The target is 2-amino-4-hydroxy-6-hydroxymethyldihydropteridine diphosphokinase from Bacillaceae.

Target sequence: MKPRVFIALGANIPPKNHYLNEALRKLEADTSIKMIHQSSVYETAPVGYTDQDYFLNMVAEVETVYTPEELLTACQSIEQSLGRRRTIKNGPRTIDLDLLIYGNETVKTEQLTIPHPRMKERAFVLVPLAEIDASIEIDGKQVWEYVNKLSQEELADVRKRETD

Starting nanobody, numbered sequentially along the chain: EVQLVESGGGLVQAGGSLRLSCAASGSISGSLLMRWYRQAPGKQRELVASIASGGETNYVDSVKGRFTISRDNAENTLYLQMNSLKPEDTAVYYCWDYHLSGGNPVYWGQGTQVTVSS

All structures and binding changes here are computed predictions, not laboratory observations.

In the starting binder, Ala52 of CDR2 rests on target Trp144, Ser53 has no steady partner, and Pro105 of CDR3 lies against target Arg159. True or false: A52F, S53R and P105S together would favor binding.

Result: True, by prediction, and this design becomes the template for the next round. Phe52 spreads across target Trp144, Val147 and Asn148, while Arg53 and Ser105 hydrogen-bond to the backbones of target Glu131 and Lys160, respectively. Any of these could help, and this round cannot separate them.

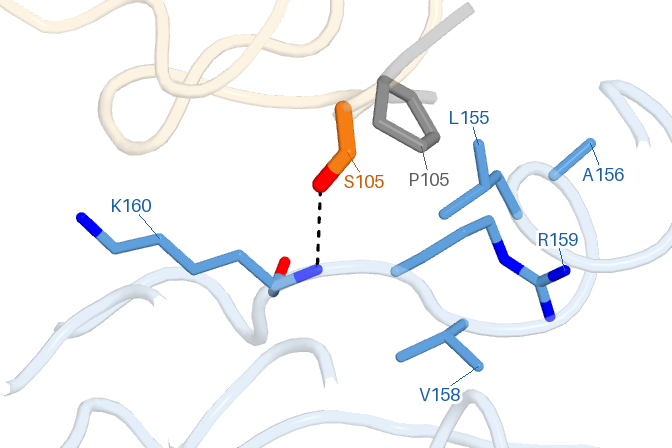
P105S near target Arg159 and Lys160, with the old side chain gray, the new one orange and target residues blue. In every panel, a dashed line is a polar contact in that particular model; the text goes by what most predictions agree on, which may be fewer bonds.

The template's Leu32 touches target Ala130, Arg35 bonds to the target backbone at Asn148 and Leu150, and Gly103 grazes target Lys160 and Glu162. If L32F, R35L and G103R were made, would binding suffer?

Result: Yes, predicted binding suffers badly, and the model cannot place the binder reliably. Leucine cannot supply arginine's side-chain hydrogen bonds, but the two bulkier replacements may also be responsible.

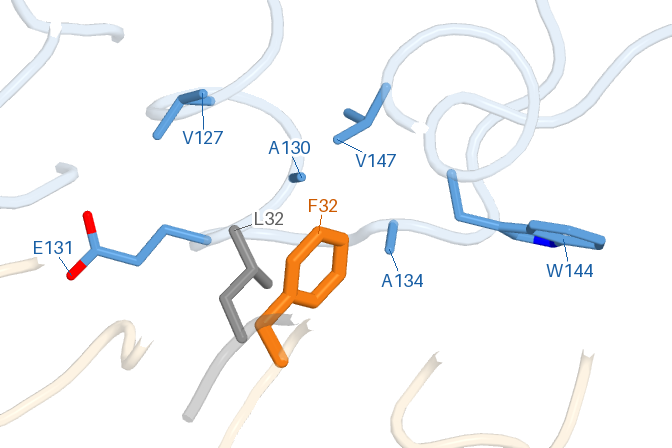
L32F near target Val127, Ala130 and Glu131.

Ser105 hydrogen-bonds to the backbone of target Lys160. Were the binder to carry S105H, how would it fare?

Result: Likely worse than the template. His105 keeps the bond and adds packing against target Arg159 and Lys160, so lost contacts are not the explanation. The ring may simply fit less comfortably than a small serine.

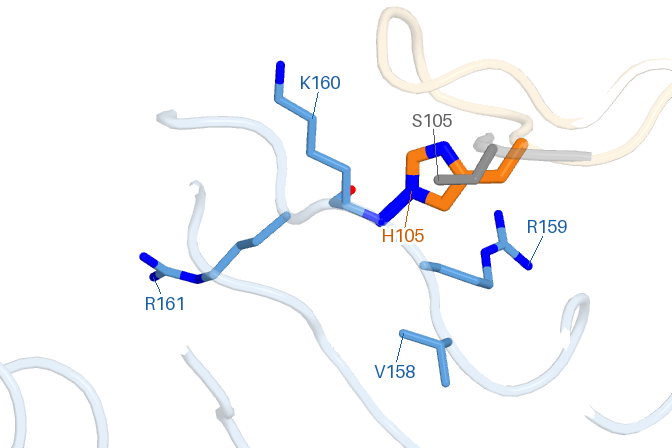
S105H beside target Arg159 and Lys160.

Arg53 bonds to the backbone of target Glu131. What is your best estimate: does R53L strengthen, weaken or preserve binding?

Result: It weakens binding, by this estimate. Leu53 finds no steady partner, and binder Arg35 loses its bond to target Leu150. The position seems to benefit from a long hydrogen-bond donor.

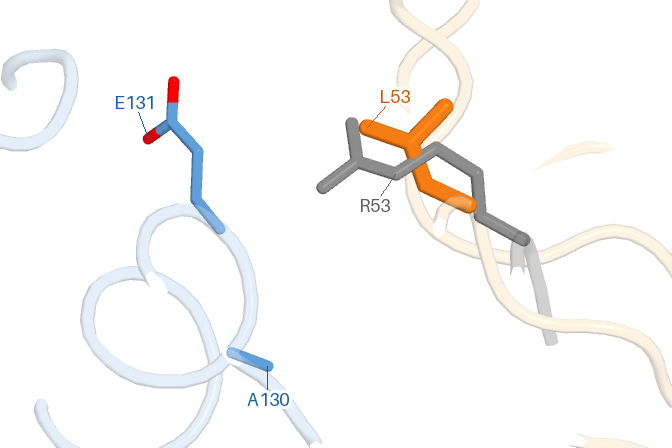
R53L near target Ala130 and Glu131.

In CDR3, Tyr98 sits against target Val127 and Leu155 and bonds to the Val158 backbone. Leu100 touches target Tyr42 and Glu131, and both its backbone and Ser105 bond to target Lys160. True or false: Y98N, L100V and S105N would favor binding.

Result: False; they are predicted to disfavor it strongly, leaving no dependable pose. Shrinking two packing side chains plausibly hollows out the interface, though no single mutation can be blamed.

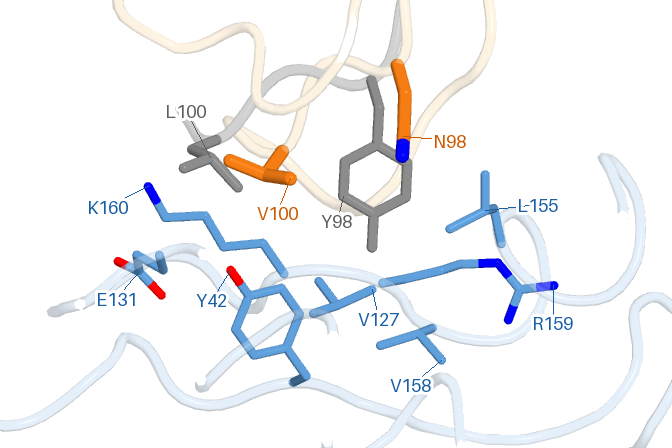
Y98N and L100V among target Tyr42, Val127, Glu131 and Leu155.

Leu33 of CDR1 only brushes target Val147 and Leu155. If L33V were made, would binding suffer?

Result: No, predicted binding actually improves, and Val33 enters the template. It has no steady target contact itself, but nearby Arg35 trades its backbone bond with target Asn148 for one with Val147. The shorter side chain may let that arginine settle better.

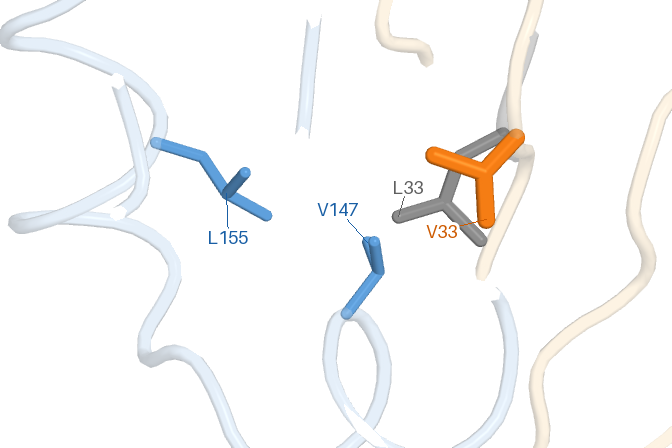
L33V near target Val147 and Leu155.

Leu100 lies against target Tyr42 and Glu131, with a backbone bond to Lys160. How would a binder carrying L100R fare?

Result: Likely far worse than the template. Arg100 forms a salt bridge with target Glu131, but it gives up the Tyr42 packing and brings positive charge close to Lys160, and the binder shifts. The ion pair apparently cannot repay the lost nonpolar fit.

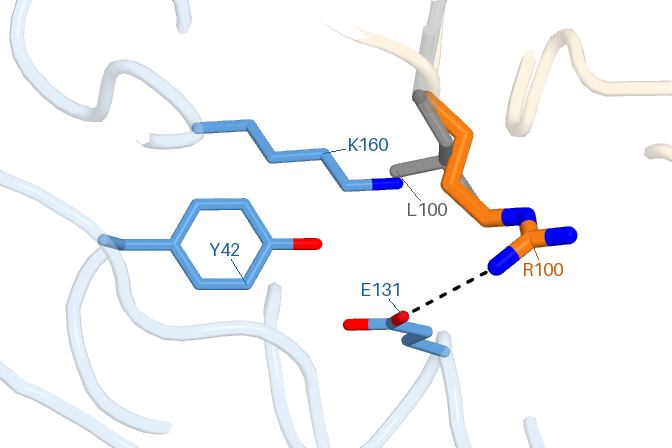
L100R among target Tyr42, Glu131 and Lys160.

Ser50 hydrogen-bonds to target Asn148, while Gly102 and Gly103 skim target Glu162. Would you estimate that S50V, G102S and G103S strengthen, weaken or preserve binding?

Result: They weaken it greatly, by this estimate. CDR3 gains bonds, including backbone pairing with target Lys160, but Val50 cannot replace serine's hydroxyl, and Arg35 loses its bonds to target Val147 and Leu150. Those losses may outweigh the gains, and replacing flexible glycines may add strain.

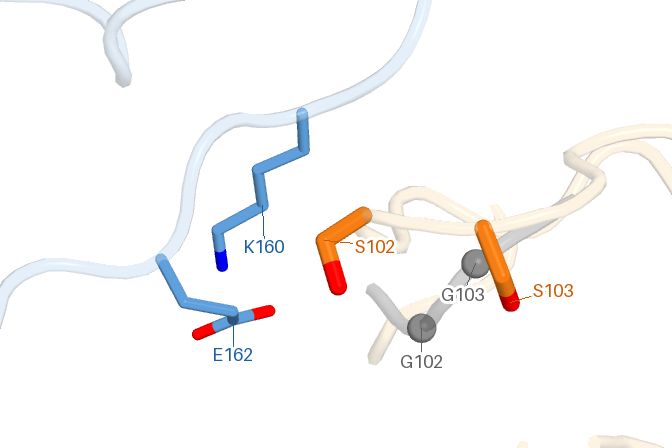
G102S and G103S near target Lys160 and Glu162, with the old binder laid onto the new pose.

Arg35 bonds to the target backbone at Val147 and Leu150. True or false: R35Y would favor binding.

Result: False; the prediction is much poorer binding. Tyr35 leans on target Leu155 instead, the binder moves, and Ser105 and Val106 lose their holds on target Lys160 and Ala156. Arginine's ability to donate to several backbone carbonyls at once probably anchors the pose.

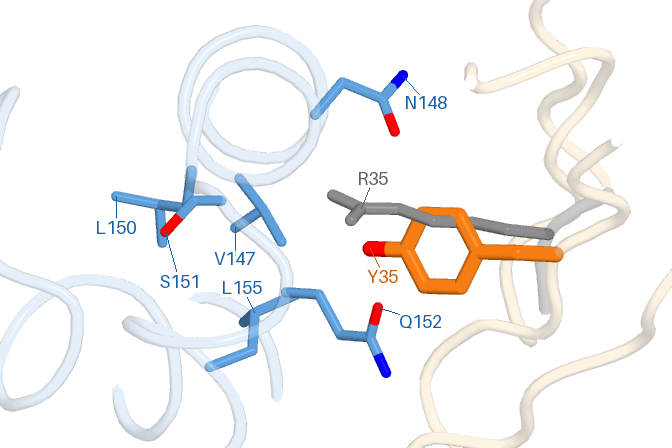
R35Y near target Val147, Leu150 and Leu155.

Leu32 rests on target Ala130. If L32P were made, would binding suffer?

Result: Yes, severely, according to the model, which finds no convincing placement. Proline has less reach, lacks a backbone NH and restricts the chain, so it may distort CDR1.

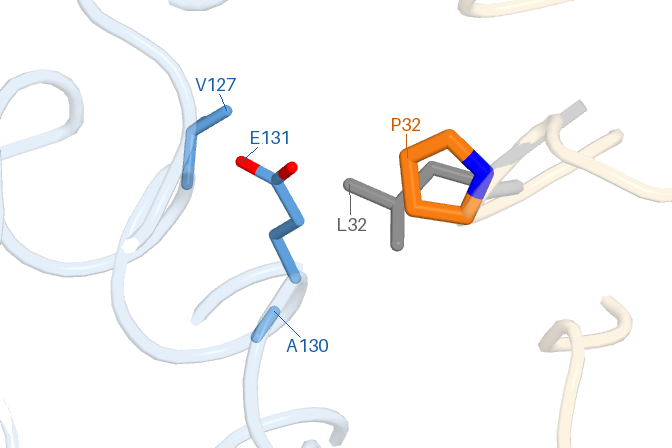
L32P near target Val127, Ala130 and Glu131.

Gly103 makes only glancing contact with target Glu162. Were the binder to carry G103A, how would it fare?

Result: Likely worse than the template, although the Ala103 backbone bonds to target Glu162 and Ser105 gains a bond to target Val158. The contacts do not explain this; perhaps the loop needs a shape that glycine adopts more easily.

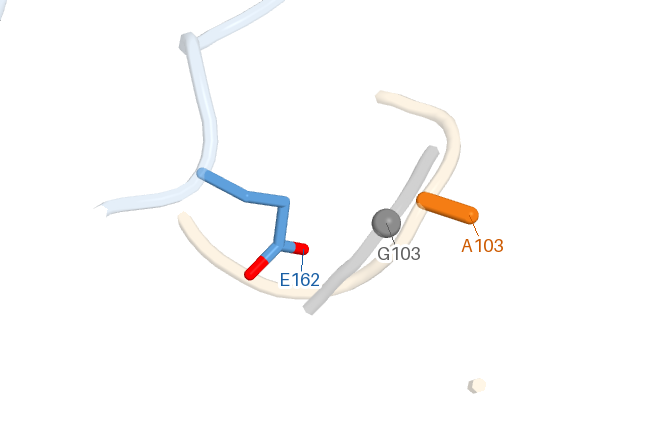
G103A beside target Glu162.

Leu32 meets target Ala130, Thr57 grazes target Trp144, and Leu100 contacts target Tyr42, Glu131 and Lys160. What is your estimate for L32I, T57Y and L100R together: stronger, weaker or unchanged binding?

Result: Much weaker, by this estimate. Ile32 touches target Ala130 and Glu131, while Tyr57 remains peripheral. Arg100 again pairs with Glu131 at the expense of Tyr42, and both it and Ser105 lose their bonds to target Lys160. L100R is the natural suspect, having scored poorly alone, but the others may contribute.

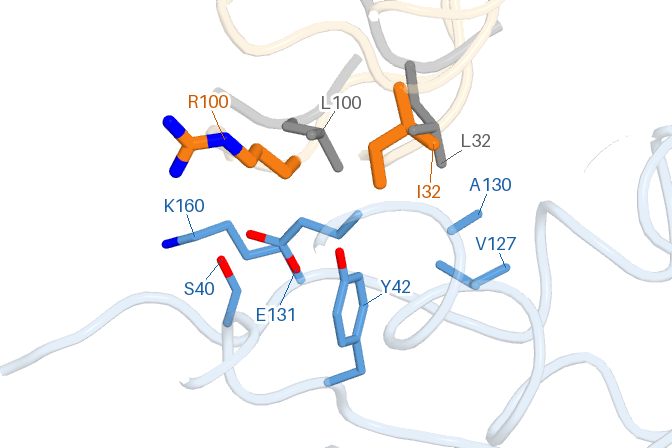
L100R and L32I near target Tyr42, Ala130, Glu131 and Lys160.

Phe52 covers target Trp144, Val147 and Asn148. True or false: F52N would favor binding.

Result: False; predicted binding falls sharply. Asn52 reaches only Trp144, and neighboring Arg53 loses its bond to target Glu131. This largely nonpolar patch seems to need a broad hydrophobic face, which a small amide cannot offer.

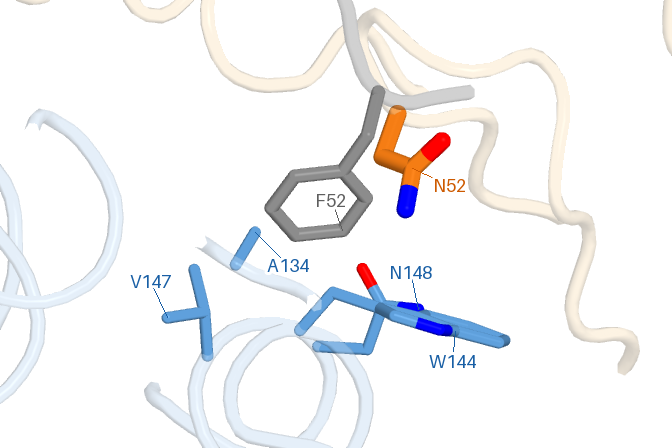
F52N near target Trp144, Val147 and Asn148.

Glu56 lies on target Trp144, Asn58 on target Asn148, and Trp96 on target Gln152 and Leu155. If E56S, N58E and W96H were made, would binding suffer?

Result: Yes, it is expected to suffer greatly. Ser56 and Glu58 keep their partners, but His96 no longer reaches Leu155. The binder shifts, and Arg53 and Ser105 lose their bonds to the target backbone. Losing the large indole is a plausible cause, though it is not tested alone.

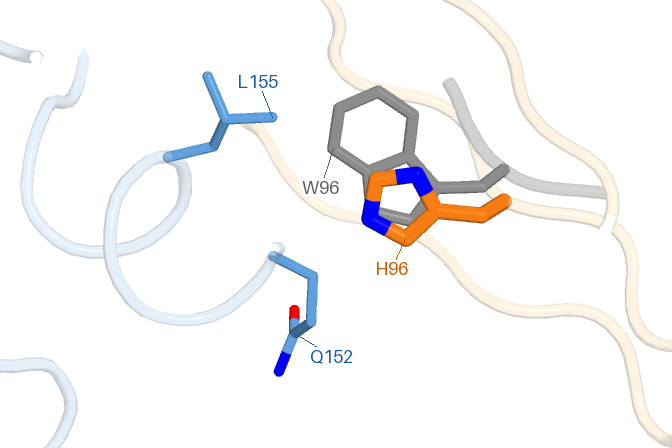
W96H near target Gln152 and Leu155.

Consider Gly103 again, just within reach of target Glu162. How would the binder fare with G103L?

Result: Likely far worse than the template. Leu103 still makes only marginal contact, so the interface offers no clear reason. Together with the alanine result, this suggests that the loop tolerates a side chain here poorly.

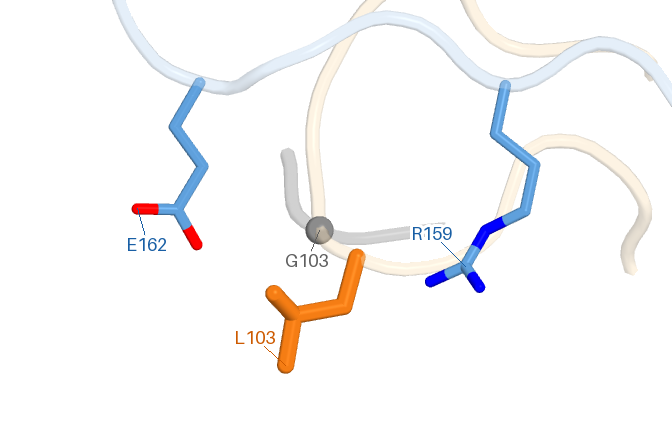
G103L near target Arg159 and Glu162.

Ser105 holds the backbone of target Lys160. By your best estimate, does S105R strengthen, weaken or preserve binding?

Result: It weakens binding substantially, by this estimate. The bond disappears, and Arg105 sits close to target Arg159. Charge repulsion probably adds to the difficulty with bulk that histidine suggested.

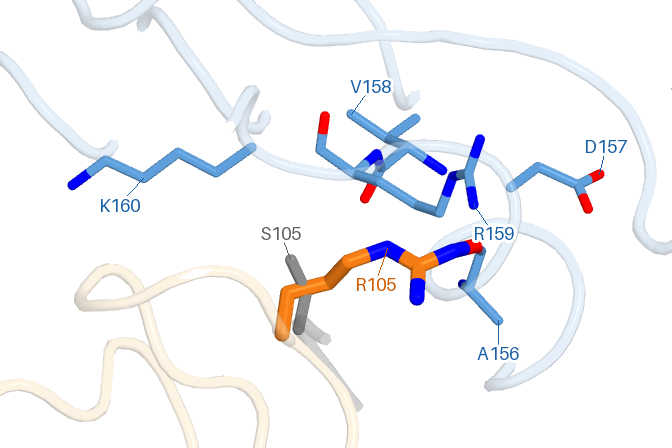
S105R near target Arg159 and Lys160.

Tyr98 nestles against target Val127 and Leu155 and bonds to the Val158 backbone. True or false: Y98W would favor binding.

Result: False; the model strongly disfavors it and yields no trustworthy pose. Tryptophan is also aromatic, but it is wider and lacks the hydroxyl, which suggests that this site is fitted closely to tyrosine.

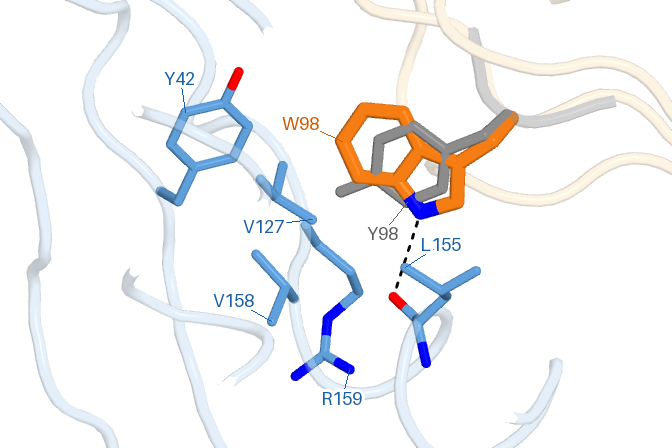
Y98W among target Val127, Leu155 and Val158.

Asn58 of CDR2 presses against target Asn148. If N58A were made, would binding suffer?

Result: No, it is predicted to improve, and Ala58 joins the template. It only skims target Trp144 and Asn148, while Arg35 regains its bond to the Asn148 backbone and keeps those to Val147 and Leu150. Trimming the side chain may relieve crowding around Asn148.

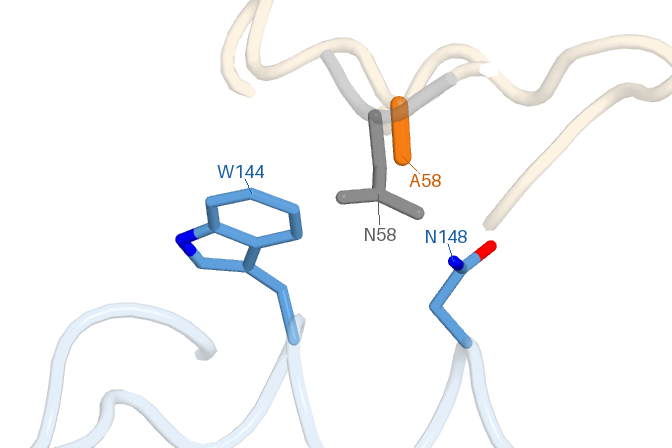
N58A near target Trp144 and Asn148.

The best design overall carries L33V, A52F, S53R, N58A and P105S. It is predicted to bind far better than the starting nanobody, with a confidently modelled interface.

Final sequence: EVQLVESGGGLVQAGGSLRLSCAASGSISGSLVMRWYRQAPGKQRELVASIFRGGETAYVDSVKGRFTISRDNAENTLYLQMNSLKPEDTAVYYCWDYHLSGGNSVYWGQGTQVTVSS

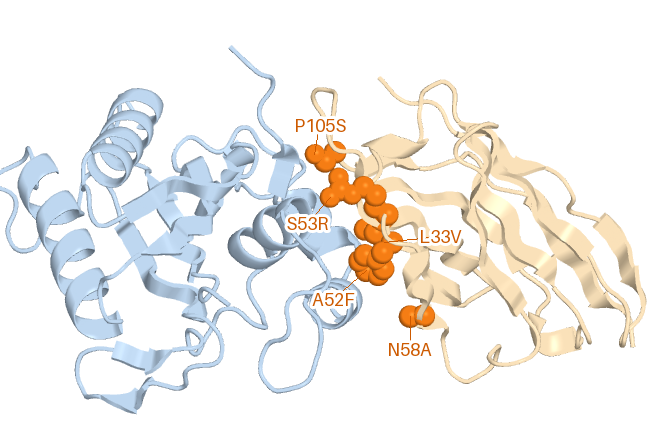
The final complex, with the target pale blue, the binder pale orange and side chains that differ from the start shown as orange spheres.

So what does this target want from a binder? The predictions favor hydrogen bonds to its exposed backbone: binder Arg35 to target Val147, Asn148 and Leu150, Arg53 to Glu131, Tyr98 to Val158, and a small, polar Ser105 to Lys160. Around these they favor well-fitted hydrophobic side chains, with binder Phe52 over target Trp144 and Val147, Tyr98 against Val127 and Leu155, Leu100 on Tyr42, and Leu32 on Ala130. Binder Trp96 on target Gln152 and Leu155, and Ser50 bonded to Asn148, also look worth keeping, though they are changed only in combinations.

Elsewhere in the binder, the predictions favor less bulk: valine at 33, alanine at 58 and glycine at 103. They argue against proline at 32, a small polar residue at 52, tryptophan at 98, and arginine at 100 or 105, near the target's positive Arg159 and Lys160. An added salt bridge or hydrogen bond does not by itself improve predicted binding, especially when it displaces a contact that already fits.